Target, a TonB C-terminal domain-containing protein from Bacteroidota (possibly one domain of it): MKTVITKTVIAVIFAAFSFTSAQADGLKDNNEKKLLTNSVKRQITYPESAKIENKTGIVLVDLFVTENGKLVINQINASDNVFKSHVEKKIEEMNKYNDYSGLIGQNLLYKFKFNLE

Starting binder, a nanobody (VHH): QVQLVESGGGSVQAGGSLRLSCAASGNISSIKAMGWFRQAPGKEREGVAALNTDGGSTYYADSVKGRFTVSLDNAKNTVYLQMNSLKPEDTALYYCAANRVFPPPYVLLPLVYDYWGQGTQVTVSA

Predicted structure:
């Protein structure tokens, strides 16, 4: 019997622009997760149309890293479709320019809070 | 904004039962997930039970399956936790929490939830 055990998961959830990681597993996993998290922070920002309309909301997205080092959305939940579509589009754009092979087979959960200060 | 107020905590002997209540007020139409969490002294807060406010789907921590039941009264905007067959290990401060999205399988993670009550103490003596 062959069993492929995909190490599921980092339940690393952040509010807005914070990164928090438990170092339970080791420095290699932490470094690879940091690369993805930094990419997410740089590229998934407040959508301008929602900012102009004073819309706020949240998105939770579960990302899976394929064998090709690309991000696939396993699940996305958003309080408003404008934020859902924005996050989906940005993930697609991130795939054009980035390779996430350090995290192949992992799921990563991100929480985006779009608040106006 | 959403305010959550827990009640129903107390002391009980092992094997006993308690029912916790959590009344929600404010902008409750935006809430898609409600749940119960607990924190014992010296431990991290952990998910106990949660439900989807749209469809009523429920999720439970393995340690409470078969003993605890979460339910929602939409008319009163109140979520309940029926706790049966209580054990000393169930002793904790119990929190009600709510969120604007319902994200299985992550619904029992404290970081998912944006709104929190102040907590109600449950103490189970041997």
């Amino acid at each position: 019997m062959k069993t492929v055990i995909t190490k599921t998961v980092i339940a690393v959830i952040f509010a807005a622009f914070s990164f928090t990681s438990a170092q339970a597993d080791g420095l290699k996993d932490n470094n690879e997760k940091k690369l993805l998290t930094n990419s997410v922070k740089r590229q998934i920002t407040y959508p301008e149309s929602a900012k102009i309309e004073n819309k706020t909301g949240i998105v939770l997205v579960d990302l899976f890293v394929t064998e090709n080092g690309k991000l696939v959305i396993n699940q996305i939940n958003a309080s408003d479709n404008v934020f859902k579509s924005h996050v989906e589009k940005k993930i697609e754009e991130m795939n054009k320019y980035n390779d996430y092979s350090g995290l192949i087979g992992q799921n990563l959960l991100y929480k985006f809070k779009f608040n106006l200060e | 904004q959403v305010q959550l107020v827990e009640s129903g905590g107390g002391s009980v002997q092992a094997g006993g039962s308690l029912r916790l209540s959590c009344a929600a007020s404010g902008n409750i139409s935006s809430i898609k997930a409600m749940g119960w969490f607990r924190q014992a002294p010296g431990k991290e807060r952990e998910g106990v039970a949660a439900l989807n406010t749209d469809g009523g789907s429920t999720y439970y921590a393995d340690s409470v399956k078969g003993r605890f039941t979460v339910s929602l009264d939409n008319a009163k905007n109140t979520v309940y936790l029926q706790m049966n067959s209580l054990k000393p290990e169930d002793t904790a401060l119990y929190y009600c929490a709510a969120n604007r999205v319902f994200p299985p399988p992550y619904v029992l993670l404290p970081l998912v939830y944006d709104y929190w009550g102040q907590g109600t103490q449950v103490t189970v003596s041997a």

The site was a stretch of mostly β-strand surface, which the binder met through CDR3. Binder R100, V101 and P103 lay against a patch formed by target I58, L60, N77, A78 and S79. Binder Y106 hydrogen-bonded to target D62, and binder D114 formed salt bridges with target K111 and K113. Residues are numbered sequentially along each chain, not by an antibody scheme. All structures and binding changes here were predicted by computation, and none was observed experimentally. Each variant was compared with the parent sequence, meaning the best design up to that point.

The binder was altered by R100→E + L111→E. R100 had rested on target I58, and the backbone of L111 had hydrogen-bonded to target K111. The predicted grip on the target was loosened. No reliable pose emerged. Carboxylates may have been poorly suited to these partly nonpolar surroundings, but neither change could be blamed individually.

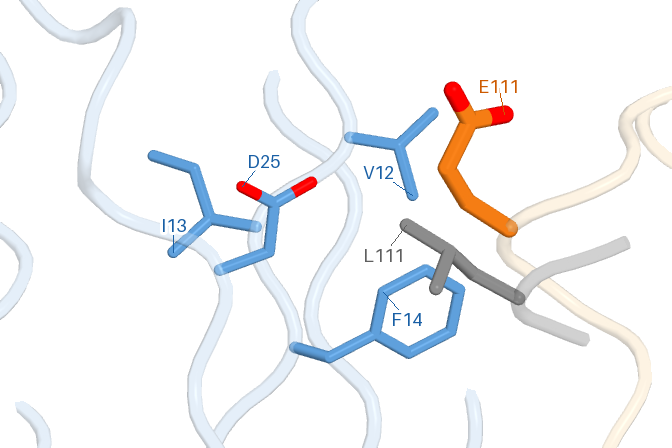
L111→E near target V12, I13, F14 and D25, with the old side chain gray, the new one orange and target residues blue. Only one of the repeated predictions is pictured each time, with dashes for its possible hydrogen bonds; the text follows the consensus of the predictions, so the two can differ.

In L109→H + Y113→N, both original residues had been peripheral: binder L109 grazed the target's own L109, and Y113 grazed target K111. Predicted binding strength seemed lower than for the parent sequence. The complex could not be placed with confidence, and such faint original contacts did not explain the loss.

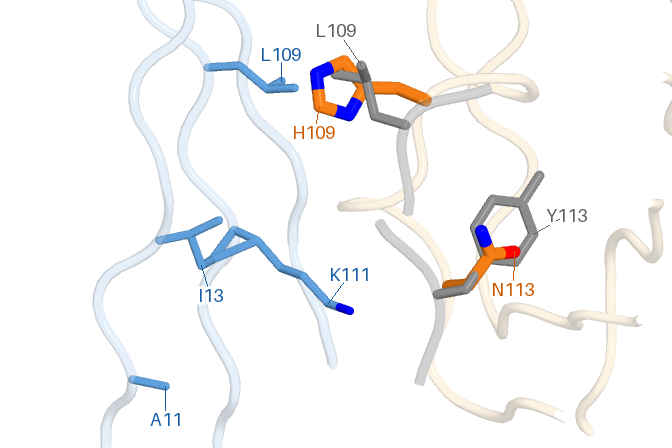
L109→H + Y113→N with target A11, I13, L109 and K111.

L111→F + V112→F replaced two neighbors whose backbones hydrogen-bonded to target K111, with V112 also leaning on target L60. With these changes, the binder was expected to bind less tightly. The model gave no dependable arrangement. Adjacent aromatic rings may have been too bulky for a segment that ran so close to the target strand.

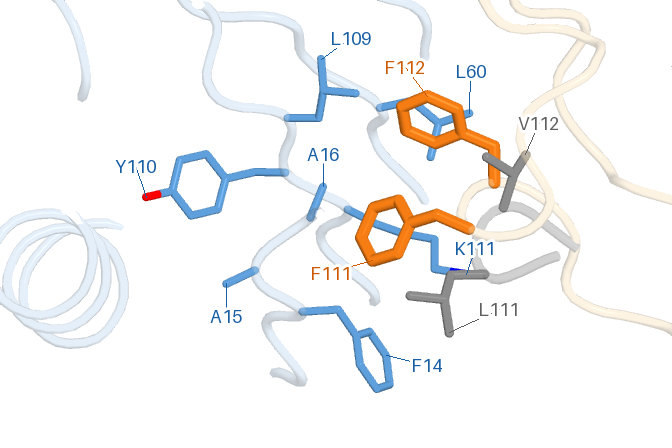
L111→F + V112→F with target F14, A15, A16, L60, L109, Y110 and K111.

P103→A + V112→L changed the proline lying against target N77 and the valine on target L60. According to the prediction, this variant bound better than the parent sequence, and both changes were carried forward. A103 still touched target N77, while L112 kept the valine's contacts and also reached target I13. The longer aliphatic side chain may have buried more surface, or removing the proline may have relaxed the loop. The two effects were not separated.

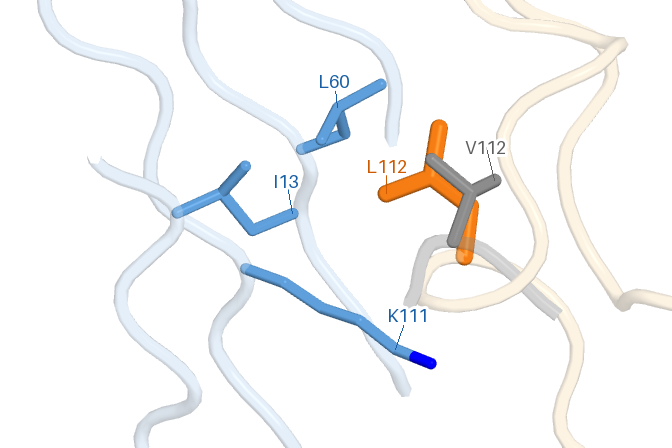
V112→L with target I13, L60 and K111.

L109→W enlarged the binder leucine that only brushed target L109. Bearing this change, the binder was predicted to bind less strongly. No trustworthy pose was obtained. The indole may have been hard to accommodate in the loop or against the target, though the contacts offered no evidence either way.

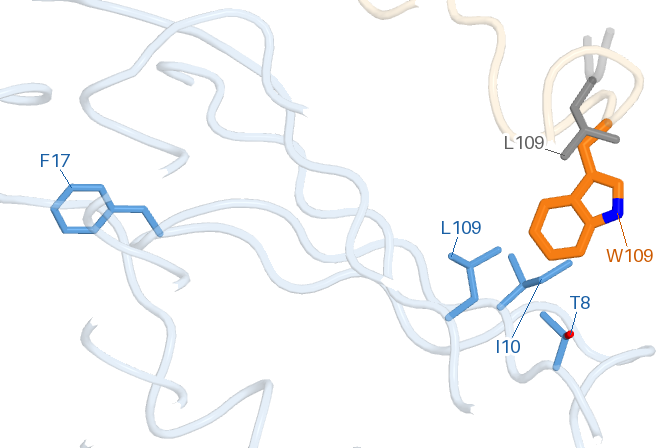
L109→W with target T8, I10, F17 and L109.

The binder was next altered by A103→F, at an alanine that touched target N77. Its modelled grip was tightened, and this variant became the parent sequence. The ring lay across target L60, V61, D62, Q75, I76, N77 and L109, apparently filling a hollow that alanine had left empty. The rest of the loop adjusted too: binder V101 gained contact with target L60, and binder L111 and L112 with target F14, while binder R100 left target G57 and binder L111 left target I13.

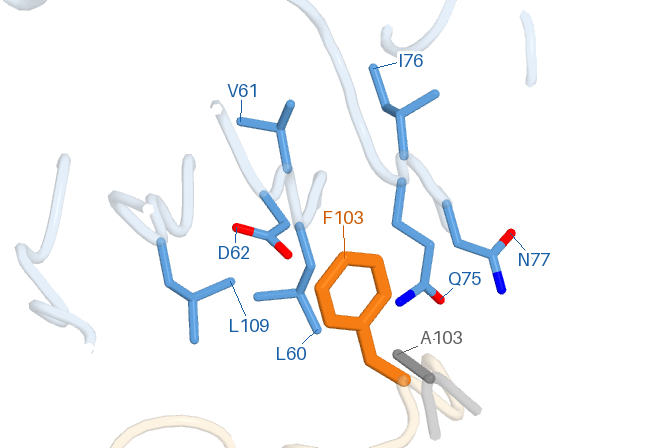
A103→F with target L60, V61, D62, Q75, I76, N77 and L109.

R100→W + V101→M replaced the arginine on target I58 and the valine nestled among target I58, L60, N77, A78 and S79. Computed binding strength seemed lower than for the parent sequence. W100 covered target I58, A78 and S79, and binder L112 picked up target L109, but M101 no longer reached target I58 or S79. Binder F102 also lost its backbone hydrogen bond to target N77, which suggested that the larger side chains had displaced the loop.

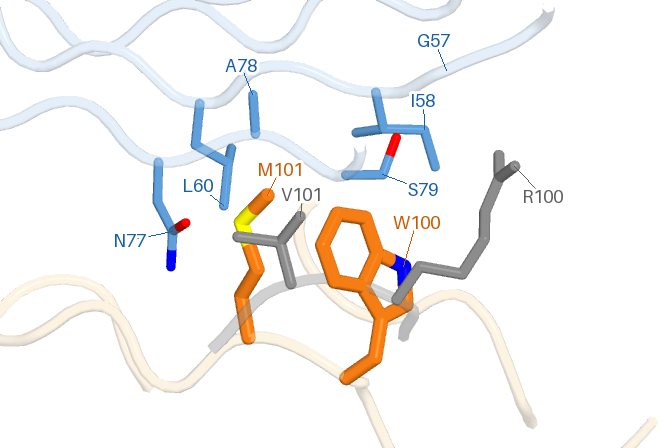
R100→W + V101→M with target G57, I58, L60, N77, A78 and S79.

P105→K replaced a proline in marginal contact with target Q75. With this change, the binder was expected to bind far less tightly. K105 formed a salt bridge with target D62, but the backbone hydrogen bond from binder P104 to target Q75 disappeared. The proline probably mattered for holding the loop in shape, and a new charge pair did not make up for it.

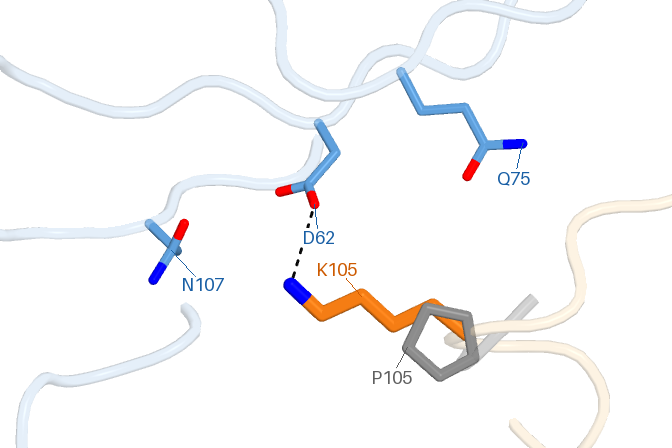
P105→K with target D62, Q75 and N107.

V101→F + L111→Y placed aromatics at the valine in the target's I58/L60 patch and at the leucine that by then lay on target V12 and F14 while bonding to target K111. According to the prediction, this variant bound far worse than the parent sequence. Its pose was too uncertain to interpret. Crowding at the closely surrounded position 101 was plausible, but the tyrosine could also have contributed.

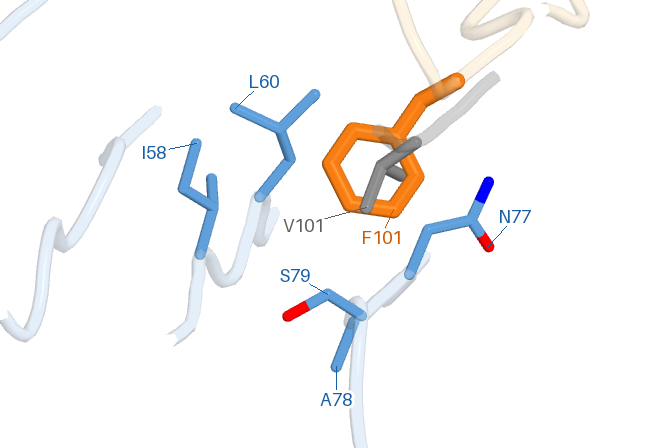
V101→F with target I58, L60, N77, A78 and S79.

L111→M changed only that leucine, with its contacts to target V12, F14 and K111. Bearing methionine, the binder was predicted to bind with about the same strength, and the parent sequence was kept. M111 merely skimmed target K111, while binder L112 traded target F14 for target L109. The leucine's packing therefore appeared dispensable, or was offset by its neighbor's shift.

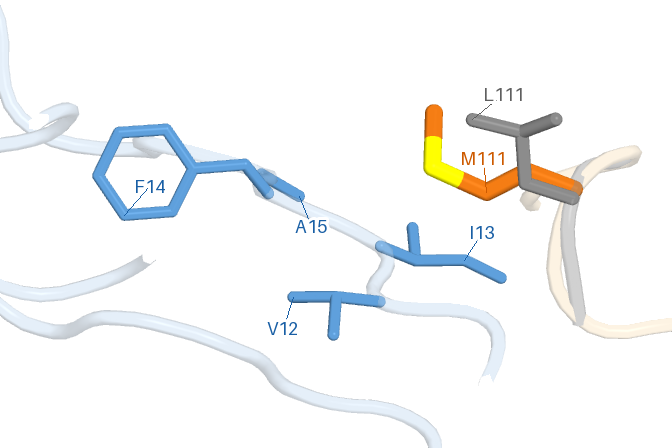
L111→M with target V12, I13, F14 and A15.

The binder was altered by F103→R + L109→F. F103 had occupied the hollow between target L60 and N77, and binder L109 had lightly touched target F14 and L109. The predicted grip was greatly loosened. No credible pose remained. Putting a charged group in place of a well-packed ring was a likely cause, although the earlier tryptophan result made a larger residue at 109 suspect too.

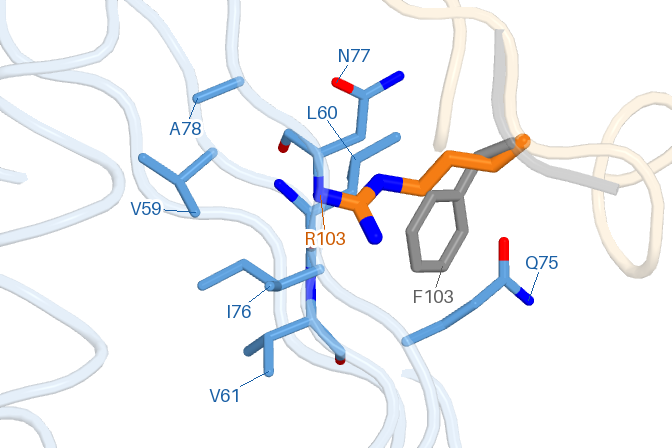
F103→R, with the variant laid onto the earlier design's pose, among target V59, L60, V61, Q75, I76, N77 and A78.

L112→Y replaced the leucine that sat on target F14 and L60 and made a backbone hydrogen bond to target K111. Predicted binding strength seemed far lower than for the parent sequence. Y112 touched target F17, L60 and L109 but lost that bond. Further along the loop, binder P105 settled against target Q75 and binder P104 lost its bond to that residue. The ring was probably too large to fit without lifting the backbone, in keeping with the earlier variant containing F112.

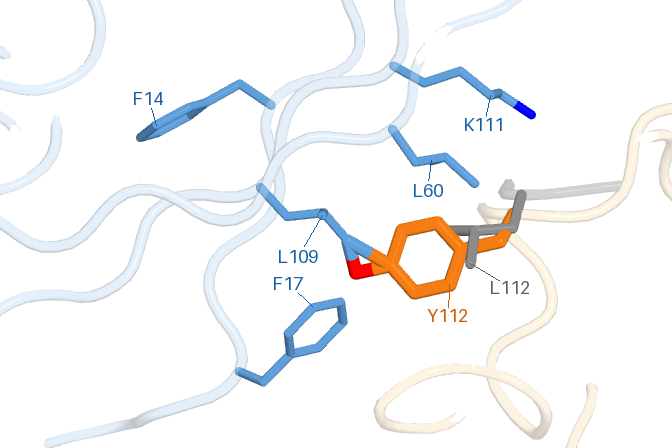
L112→Y with target F14, F17, L60, L109 and K111.

L111→Q put a polar amide in place of the leucine beside target V12, F14 and K111. With this change, the binder was expected to bind about as tightly, so the parent sequence stayed. Q111 only grazed target V12 and K111, and binder L112 again moved from target F14 to target L109. As with methionine, a flexible, uncharged side chain was tolerated, suggesting that this position did not depend on hydrophobic packing.

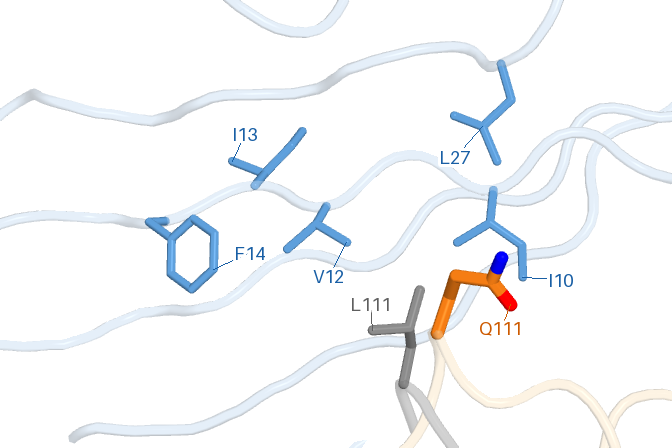
L111→Q with target I10, V12, I13, F14 and L27.

V101→M, this time alone, lengthened the side chain set among target I58, L60, N77, A78 and S79. According to the prediction, the variant bound far worse than the parent sequence. M101 kept those contacts except for target S79, and binder L112 gained target L109, but the backbone bond between binder F102 and target N77 was lost again. Compact valine probably let the backbone approach closely enough to form it. Methionine was thus sufficient to explain the earlier loss with R100→W + V101→M, where tryptophan may even have softened the effect.

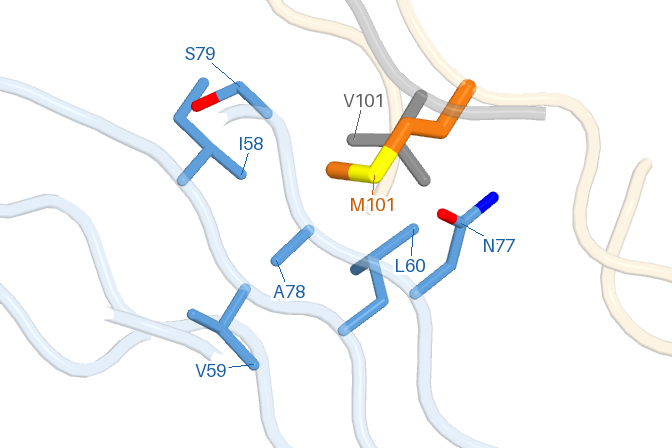
V101→M with target I58, V59, L60, N77, A78 and S79.

F102→W changed the residue that met target N77 through its backbone. Bearing tryptophan, the binder was predicted to bind more strongly, and the change was carried forward. W102 kept the hydrogen bond and added no contact with the target, so the interface did not explain the gain. The larger ring might have steadied the loop within the binder itself.

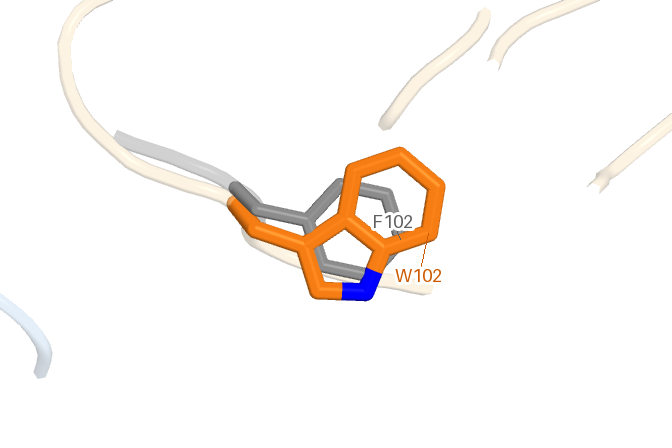
F102→W, with no target residue close enough to be drawn.

The binder was altered by N99→L, at an asparagine on the fringe of target I58, L60 and K111. Its computed grip stayed about as it was, and the change was not kept. L99 made the same glancing contacts, so it was presumably too far away for its hydrophobicity to help.

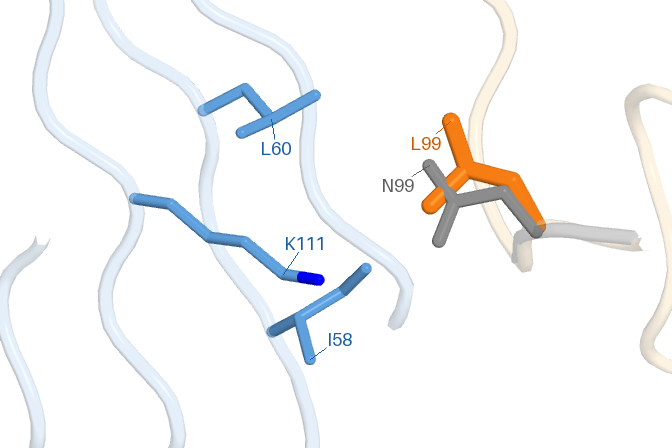
N99→L with target I58, L60 and K111.

The best design overall carried F102→W + P103→F + V112→L. It was predicted to bind far better than the starting binder, with moderate confidence in the modelled interface.

Final binder: QVQLVESGGGSVQAGGSLRLSCAASGNISSIKAMGWFRQAPGKEREGVAALNTDGGSTYYADSVKGRFTVSLDNAKNTVYLQMNSLKPEDTALYYCAANRVWFPPYVLLPLLYDYWGQGTQVTVSA

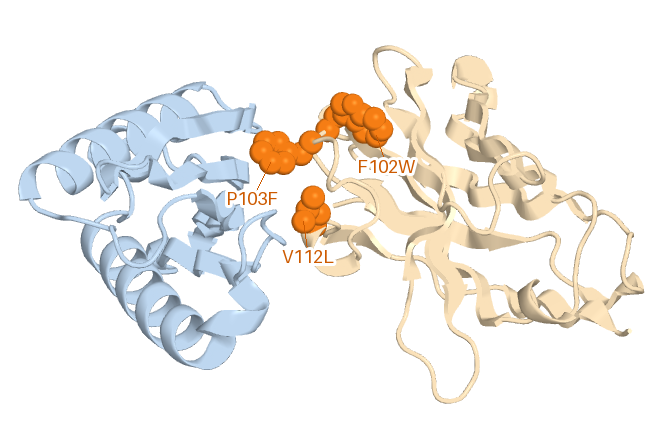
The whole final complex, with the target pale blue, the binder pale orange and the side chains that differ from the start as orange spheres.

Against this target, the predictions favored a CDR3 lying close enough to make backbone hydrogen bonds from binder 102 to target N77, 104 to target Q75, and 111 and 112 to target K111. The side chains that suited this arrangement were a compact valine at 101 on the target's I58/L60 patch, a phenylalanine at 103 filling the hollow beside target L60 and N77, and a mid-sized aliphatic residue at 112 on target F14 and L60. Tryptophan at 102 and proline at 105 were also preferred, possibly for loop shape. Binder Y106 on target D62 and binder D114 on target K111 and K113 supplied polar contacts but were never varied. Position 99 tolerated leucine, and 111 tolerated methionine or glutamine.

The predictions disfavored methionine at 101, lysine at 105, tryptophan at 109 and tyrosine at 112. Acids at 100 and 111, arginine at 103 and aromatics at 101 or 111 also fared poorly, though only tested alongside other changes. Extra bulk or a new salt bridge was not expected to pay when it cost a backbone hydrogen bond.